# Antibody substitutions against a bacterial ECF-type sigma factor

Our target was a bacterial ECF-type RNA polymerase sigma factor: MKKDGFSEIYDIYFPKLLRFTRTYLISEDESENIVQEIFIYLWEHRDIIETLQNLNAYLFTLAKNRCIDYFRKEMVREVRKGSLSEIENRELQLKLYSLEAFDNDRLSDADIEEILNNAINRLPERCREIFIMSRLQNLRYKEIAEKLNVSPNTVENQIVIALRKLKEDLKDYFPLFIFII

We began with this antibody Fv, its heavy (HC) and light (LC) chains each numbered sequentially: VH: DVQLQESGPSLVKPSQTLSLTCSVTGDSLWYIIVSWIRKFPGNRLEYMGYVFNKRTLYYNPSLKSRISITRDTSKNQYYLDLNSVTTEDTATYYCANSGYDYWGQGTLVTVSA VL: DIVLTQSPATLSVTPGNSVSLSCRASQSVEDMLHWYQQKSHESPRLLIKYANELASGIPSRFRGRGRGTRFRLSINSVETEDFGMYFCQQGYSSPPTFGGGTKLEIK

Folding the sequences together gives this model.
């Protein structure tokens, strides 16, 4: 049975957006709030979103910009209050820098979409199939093992291999790596 | 279990577009990735490409801008379009799932004037 | 593209005897090499996946081995139903590629 277009988008991207924002934000509550705000926006514009060809690039850019805005606002507020340790401030600066450095590449949405698709297709077929099932279809490793008639350890090892290969292939575009995993 | 079946014309004229359909039946088809493979006279096999969705797909560079692989999720059908065909595109065309444990029966397509 | 070279091109055997088919890759494909059988007027049938894993429903007289660039398919005590074409295929690098095949025929 097929899901409707928005339900499919939610199932694929909610975990990705949550993991991405949690990687860059210090607050779990703010990460959840940002993702909720994104999905309210997507629902309100769902007729347009369902027709986008470059949906990965669009959602990546939306999440990235929300994280940058959060960092800039939070850093200004916490510097004024003096509440950040030296270590915390350095970590925030490094995270903000990594996101802003991505913008220096001046990639179009089509460029981003192509980079992601090429990275997936450079994976060996075993790795790619398991990666798609795990990350694009949200199947658990046990379910994947059952469907492919392999051990759960085989599935886990193939995901480790896939993540390692994607990290190397996307090393110049690290925020994209975080988004797609 | 999954079952695949190719359908379409058996004869196509040069310069036209070859269009085939792969119909898929079975349990829990949402996760299925369908590939197209063709076998030339003389037993040479060539992988053509796959489709998962509009953004995750692959085409063999040997077929470059001539090939399009699409899906209709409501019908569980997968479509192969190969434009500007020549007699060198005469082959038996198969669809198969990822993992290649299920294949269609194959359909012979002859390209001739 | 990774080239797969199968040998011999034709192998004649009396049923009951054992045979071994060779597949060589132009570069390493690790263990991502698969074997298929195709009989006349039939679709390919997966025999061995990932160099040495028997596919579902395949008799244990079929055995695969190899890694890297050299692979073999063995058939112990060939039965009359085993005659036909055998292909290897690599899934390591896109595009996936196939060998030219080995015809197994009755002696």
């Amino acid at each position: 049975m097929k899901k409707d277009g928005f339900s499919e988008i939610y199932d694929i991207y909610f975990p990705k957006l949550l993991r991405f924002t949690r990687t860059y934000l210090i607050s779990e509550d703010e990460s959840e709030n940002i993702v909720q705000e994104i999905f309210i926006y997507l629902w309100e514009h769902r007729d347009i979103i369902e027709t986008l060809q470059n949906l990965n690039a669009y959602l990546f850019t939306l999440a990235k910009n929300r994280c940058i805005d959060y960092f800039r606002k939070e850093m200004v507020r916490e510097v004024r209050k003096g509440s950040l340790s030296e270590i915390e401030n350095r970590e925030l600066q490094l995270k903000l820098y990594s996101l802003e450095a991505f913008d220096n590449d001046r990639l179009s949405d089509a460029d981003i979409e192509e980079i992601l698709n090429n990275a997936i297709n450079r994976l060996p077929e075993r790795c790619r199939e398991i990666f798609i099932m795990s990350r694009l279809q949200n199947l658990r490793y046990k379910e994947i093992a059952e469907k492919l008639n392999v051990s759960p350890n085989t599935v886990e090892n193939q995901i480790v291999i896939a993540l390692r290969k994607l990290k190397e292939d996307l090393k110049d575009y690290f925020p994209l790596f975080i988004f797609i995993i | 279990d999954v079952q695949l079946q190719e359908s379409g014309p058996s004869l196509v004229k040069p310069s036209q577009t070859l269009s085939l359909t792969c119909s898929v039946t079975g349990d829990s088809l949402w996760y299925i990735i369908v590939s197209w493979i063709r076998k030339f006279p003389g037993n040479r096999l060539e992988y053509m490409g796959y489709v998962f969705n509009k953004r995750t797909l692959y085409y063999n560079p040997s077929l470059k801008s001539r090939i399009s692989i699409t899906r209709d999720t409501s019908k569980n059908q997968y479509y192969l379009d190969l434009n500007s065909v020549t007699t060198e595109d005469t082959a038996t065309y198969y669809c198969a799932n990822s993992g290649y444990d299920y294949w269609g029966q194959g359909t012979l397509v002859t390209v001739s004037a | 593209d990774i080239v797969l070279t199968q040998s011999p091109a034709t192998l004649s055997v009396t049923p009951g005897n054992s045979v071994s088919l060779s597949c060589r890759a132009s570069q390493s494909v690790e263990d991502m090499l698969h074997w298929y059988q195709q009989k006349s007027h039939e679709s390919p049938r997966l025999l061995i996946k990932y160099a040495n894993e028997l596919a579902s429903g395949i008799p244990s007289r079929f055995r695969g081995r190899g890694r890297g660039t050299r692979f073999r398919l063995s058939i112990n005590s060939v039965e009359t139903e085993d005659f036909g074409m055998y292909f290897c295929q690599q899934g390591y690098s896109s595009p996936p590629t196939f060998g030219g095949g080995t015809k197994l025929e009755i002696k």

Every structure and every effect on binding described here was computed, not measured.

## Trial 1: HC Y100D

HC Y100D was predicted to weaken binding sharply. In the parent sequence, HC Tyr100 in CDR-H3 lay against target Glu125 and hydrogen-bonded to it. With aspartate there, no reliable binding pose emerged. The substitution removed an aromatic ring and brought a negative charge toward a glutamate, so lost packing and repulsion could both have contributed.

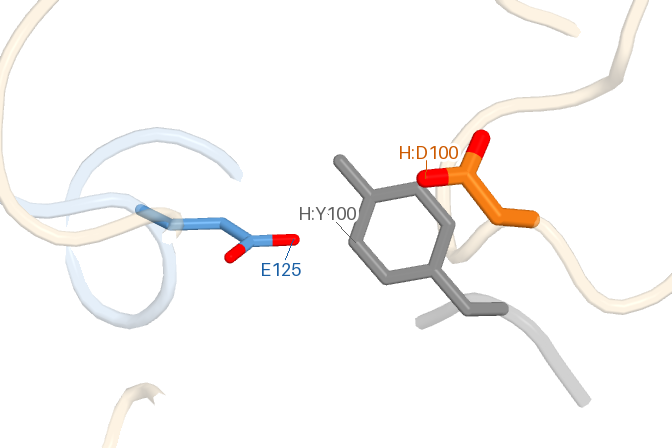
HC Y100D beside target Glu125, with the old side chain in gray, the new one in orange and the target residue in blue. Only one of the repeated predictions is pictured each time, with dashes for its possible hydrogen bonds; the discussion ignores those that don't recur across predictions.

## Trial 2: HC L57V

Predicted affinity was far lower with HC L57V. HC Leu57 in CDR-H2 had used its backbone to hydrogen-bond with target Asn117 and Asn121, and the valine variant could not be placed on the target with confidence. Valine has the same backbone groups, so those bonds alone did not explain the result. Perhaps its shorter, branched side chain supported the loop less well.

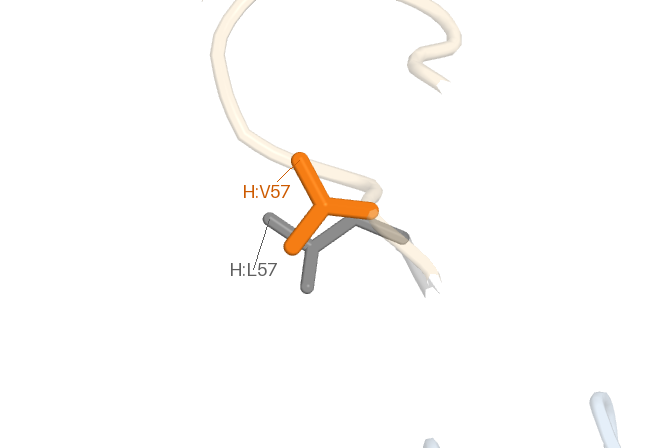
HC L57V, with the variant laid onto the parent's pose and no target residue near enough to draw.

## Trial 3: LC Y50W

LC Y50W was expected to enhance affinity. In CDR-L2, LC Tyr50 had rested against target Arg126. Tryptophan kept that contact and also reached target Val150 and Thr154. Aromatic rings pair well with arginine, and the broader indole probably helped by covering more of the neighboring surface. This variant became the parent sequence.

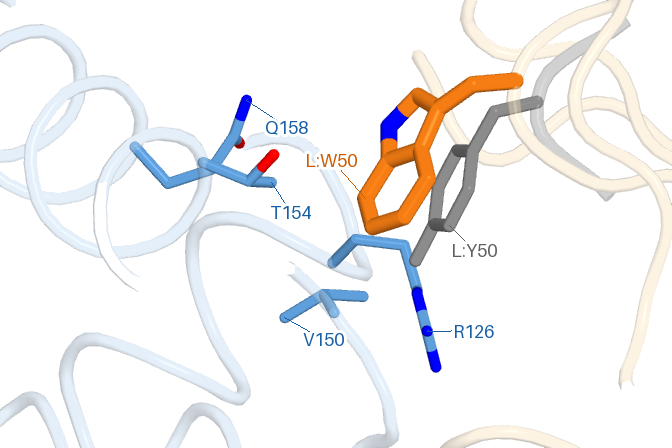
LC Y50W among target Arg126, Val150, Thr154 and Gln158.

## Trial 4: LC W50Y/G91H

The pair LC W50Y/G91H was predicted to destabilize the complex severely. LC Trp50 had covered target Arg126, Val150 and Thr154, while LC Gly91 in CDR-L3 had formed a backbone-to-backbone hydrogen bond with target Glu125. The variant had no dependable pose. Because the starting design had docked with tyrosine at LC position 50, crowding by histidine was the likelier cause, although this trial did not separate the two. We kept the parent sequence.

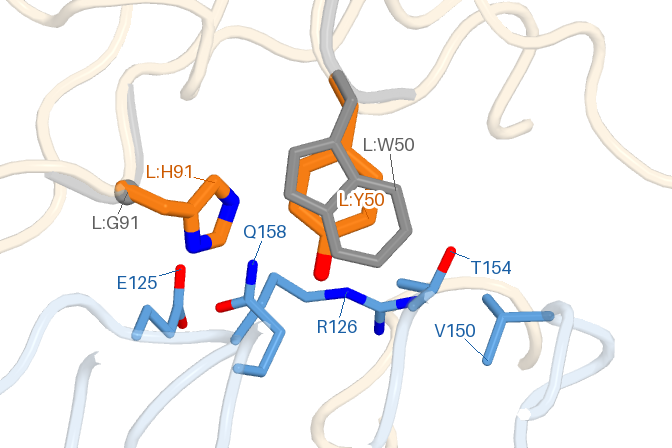
LC W50Y/G91H laid onto the parent's pose, with target Glu125, Arg126, Val150, Thr154 and Gln158.

## Trial 5: LC G91Q

On its own, LC G91Q was predicted to weaken binding greatly. Where LC Gly91 had bonded to the backbone of target Glu125, glutamine left the placement of the whole antibody uncertain. Glycine lets two backbones approach closely and can adopt conformations that other residues resist. Either property could explain why both larger residues fared poorly here.

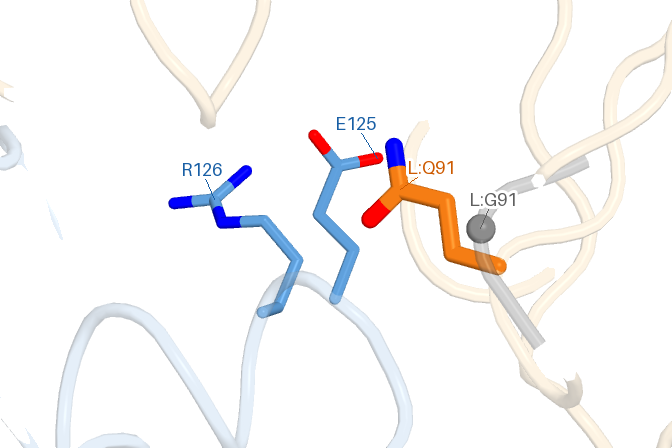
LC G91Q next to target Glu125 and Arg126.

## Trial 6: LC Q89K

With LC Q89K, predicted affinity was much lower. LC Gln89, at the base of CDR-L3, had hydrogen-bonded to target Glu125, and the lysine variant gave no trustworthy pose. You might have expected a salt bridge with the glutamate. But this position usually lies deep between the two variable domains, where a long, charged side chain may have been hard to accommodate.

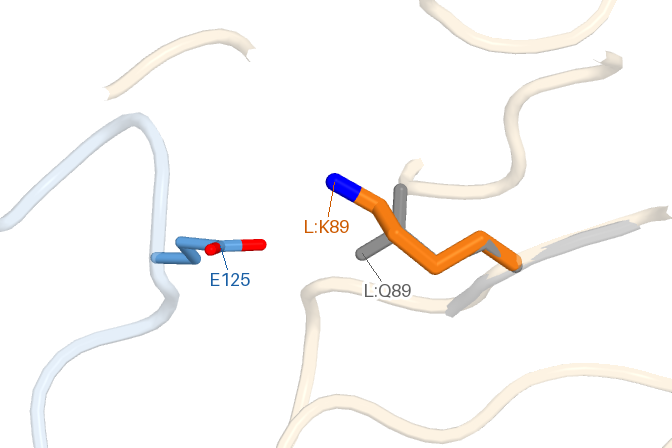
LC Q89K laid onto the parent's pose near target Glu125.

## Trial 7: HC L57S

HC L57S was expected to reduce affinity substantially. Serine preserved the backbone hydrogen bonds that leucine had made with target Asn117 and Asn121. Elsewhere, however, HC Tyr50 stopped packing against target Asn121, and HC Ser98 against target Glu129. Together with the valine result, this suggested that a smaller side chain here unsettled the surrounding fit, even when the backbone bonds survived.

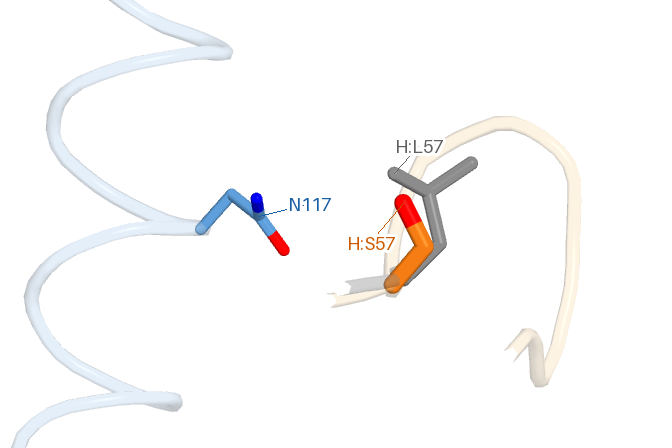
HC L57S near target Asn117.

## Trial 8: HC G99S/Y100R

A large drop in predicted affinity followed HC G99S/Y100R. In CDR-H3, HC Gly99 had only grazed target Arg126 and Glu129, whereas HC Tyr100 had both packed against and hydrogen-bonded to target Glu125. No convincing pose was found for the variant. Arginine offered a charge complementary to the glutamate, but losing the ring, restricting the glycine position, or both may have outweighed it.

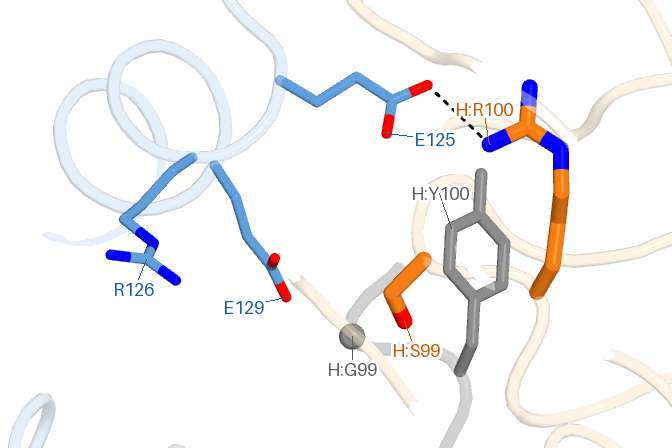
HC G99S/Y100R facing target Glu125, Arg126 and Glu129.

## Trial 9: HC Y58D/G99R

HC Y58D/G99R was predicted to destabilize the complex markedly. HC Tyr58 in CDR-H2 had lain against target Asn121, and HC Gly99 had sat at the edge of target Arg126 and Glu129. The modelled binding pose became unreliable. Aspartate removed a packing surface, while arginine added bulk and positive charge near a target arginine. We could not assign the loss to either substitution alone.

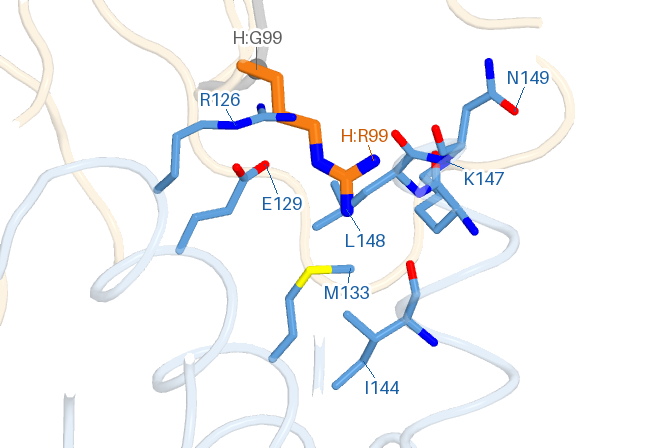
HC G99R laid onto the parent's pose, with target Arg126, Glu129, Met133, Ile144, Lys147, Leu148 and Asn149.

## Trial 10: HC R55Q

HC R55Q was predicted to strengthen binding. HC Arg55 in CDR-H2 had hydrogen-bonded to the backbone of target Leu52 and packed against target Gln53, Leu55 and Glu113. Glutamine bonded to the backbones of both Leu52 and Gln53, and packed against target Leu55, Asn56 and Glu113. Farther away, LC Lys49 gained a hydrogen bond to the backbone of target Leu148.

Despite the nearby glutamate, a positive charge was apparently unnecessary. A shorter amide, able to donate and accept hydrogen bonds, seemed to suit this target loop better. We carried the substitution forward.

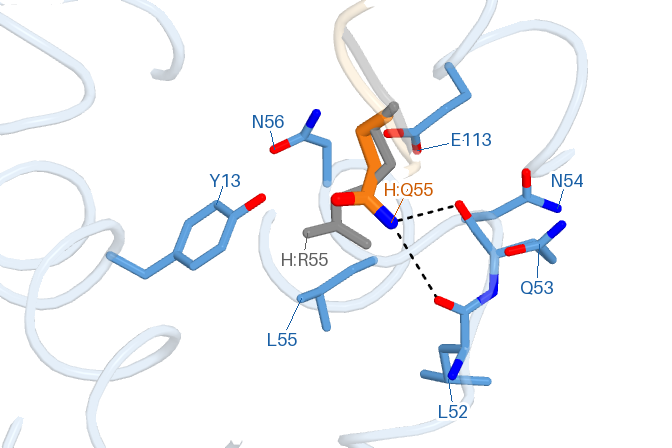
HC R55Q among target Tyr13, Leu52, Gln53, Asn54, Leu55, Asn56 and Glu113.

## Trial 11: HC L29I/L57Y

Predicted affinity was higher with HC L29I/L57Y. Position 29 in CDR-H1 made no lasting target contact as either leucine or isoleucine, and HC Tyr57 kept leucine's backbone bonds to target Asn117 and Asn121. The differences lay elsewhere. HC Asp27 gained a salt bridge with target Lys147, while hydrogen bonds were lost between the HC Tyr31 backbone and target Gln137, HC Ser98 and target Glu129, and LC Lys49 and the target Leu148 backbone.

These contacts did not clearly explain the gain. The loops may have settled differently, but neither substitution could be credited separately. Both entered the parent sequence.

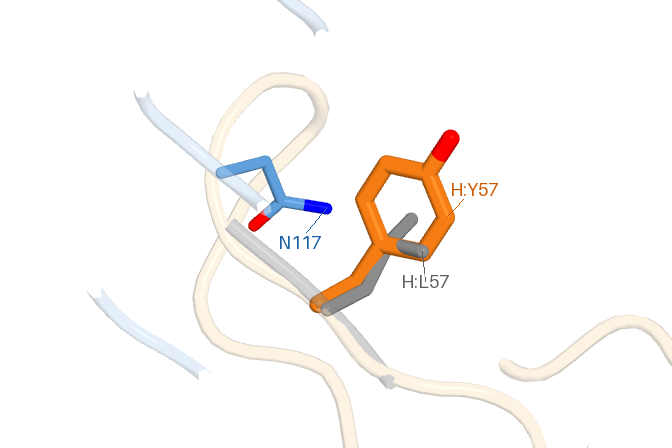
HC L57Y near target Asn117.

## Trial 12: HC Y58P

HC Y58P was expected to reduce affinity drastically. HC Tyr58 had packed against target Asn121, and with proline there was no credible pose. Besides removing the aromatic ring, proline constrains the backbone, which could have disturbed the hydrogen bonds made by neighboring HC Tyr57.

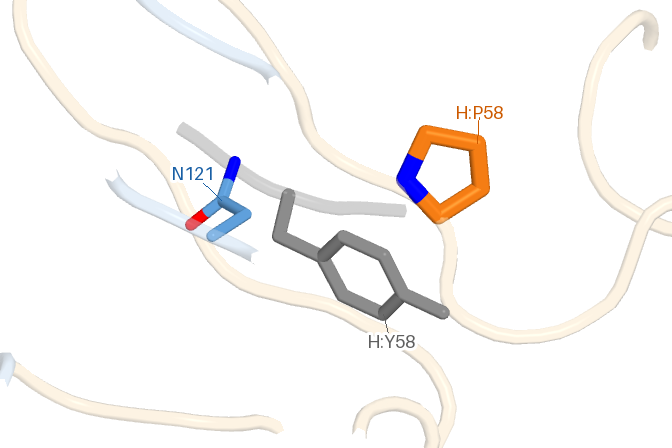
HC Y58P laid onto the parent's pose beside target Asn121.

## Trial 13: HC Y50F

HC Y50F left predicted affinity essentially unchanged. HC Tyr50 in CDR-H2 had hydrogen-bonded to target Asn121 and packed against it and target Arg128. Phenylalanine lost the Asn121 contacts, kept Arg128 and picked up target Ile132. The hydroxyl therefore seemed dispensable, perhaps because hydrophobic packing made up for it. The parent sequence retained tyrosine.

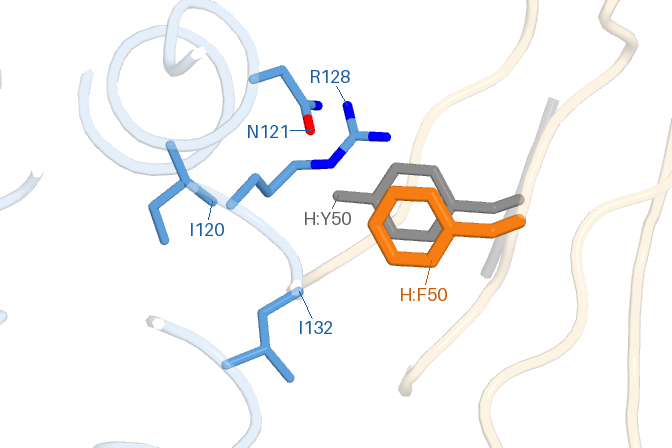
HC Y50F among target Ile120, Asn121, Arg128 and Ile132.

## Trial 14: LC Q89N

LC Q89N was predicted to have little effect on binding. LC Gln89 had hydrogen-bonded to target Glu125, whereas the shorter asparagine made no consistent target contact. That bond evidently contributed little, which suggested that lysine's earlier penalty came from its charge or length. Glutamine stayed in the parent sequence.

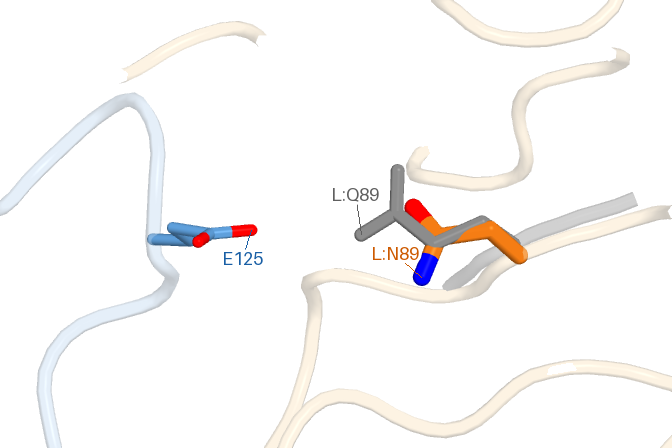
LC Q89N near target Glu125.

## The resulting design

The best design combined HC L29I/R55Q/L57Y with LC Y50W: VH: DVQLQESGPSLVKPSQTLSLTCSVTGDSIWYIIVSWIRKFPGNRLEYMGYVFNKQTYYYNPSLKSRISITRDTSKNQYYLDLNSVTTEDTATYYCANSGYDYWGQGTLVTVSA VL: DIVLTQSPATLSVTPGNSVSLSCRASQSVEDMLHWYQQKSHESPRLLIKWANELASGIPSRFRGRGRGTRFRLSINSVETEDFGMYFCQQGYSSPPTFGGGTKLEIK

Its predicted affinity was far higher than that of the starting design, and its interface was modelled with confidence. In this complex, LC Trp50 lay against target Arg126 and Gln158, so its partners beyond the arginine had shifted since it was introduced.

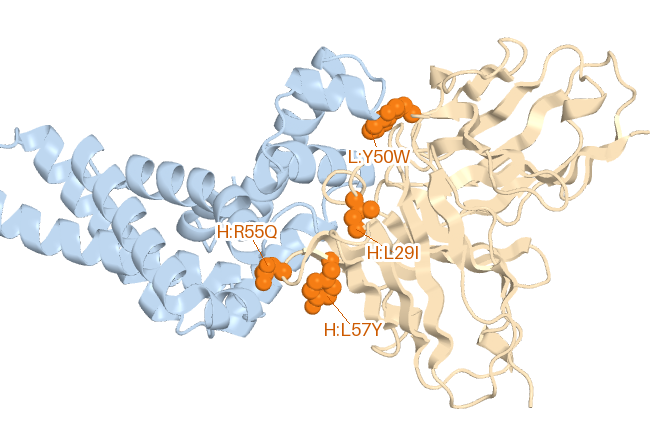
The whole final complex, with the target in pale blue, the antibody in pale orange and side chains differing from the start as orange spheres.

## What the predictions favored

Around target Glu125, the predictions favored tyrosine at HC 100, glycine at LC 91 and a neutral amide of either length at LC 89. Along the helix bearing target Asn117 and Asn121, they favored backbone hydrogen bonds from HC 57 with a large side chain there, tyrosine at HC 58, and either tyrosine or phenylalanine at HC 50. Target Arg126 was best matched by tryptophan at LC 50, and the loop at target Leu52 and Gln53 by glutamine at HC 55.

HC Trp30, Ile33, Phe52 and Thr56 together covered target Ile12, Ile132, Leu136 and Gln137, and HC Asp27 paired with target Lys147, although none of these antibody positions was varied.

The predictions argued against small residues at HC 57, proline at HC 58, bulk at LC 91, lysine at LC 89 and aspartate at HC 100. Keeping HC Gly99 also looked prudent, though it was only changed in combination. Near Glu125, no added charge of either sign improved predicted binding, and the close fit of neutral residues appeared to matter more.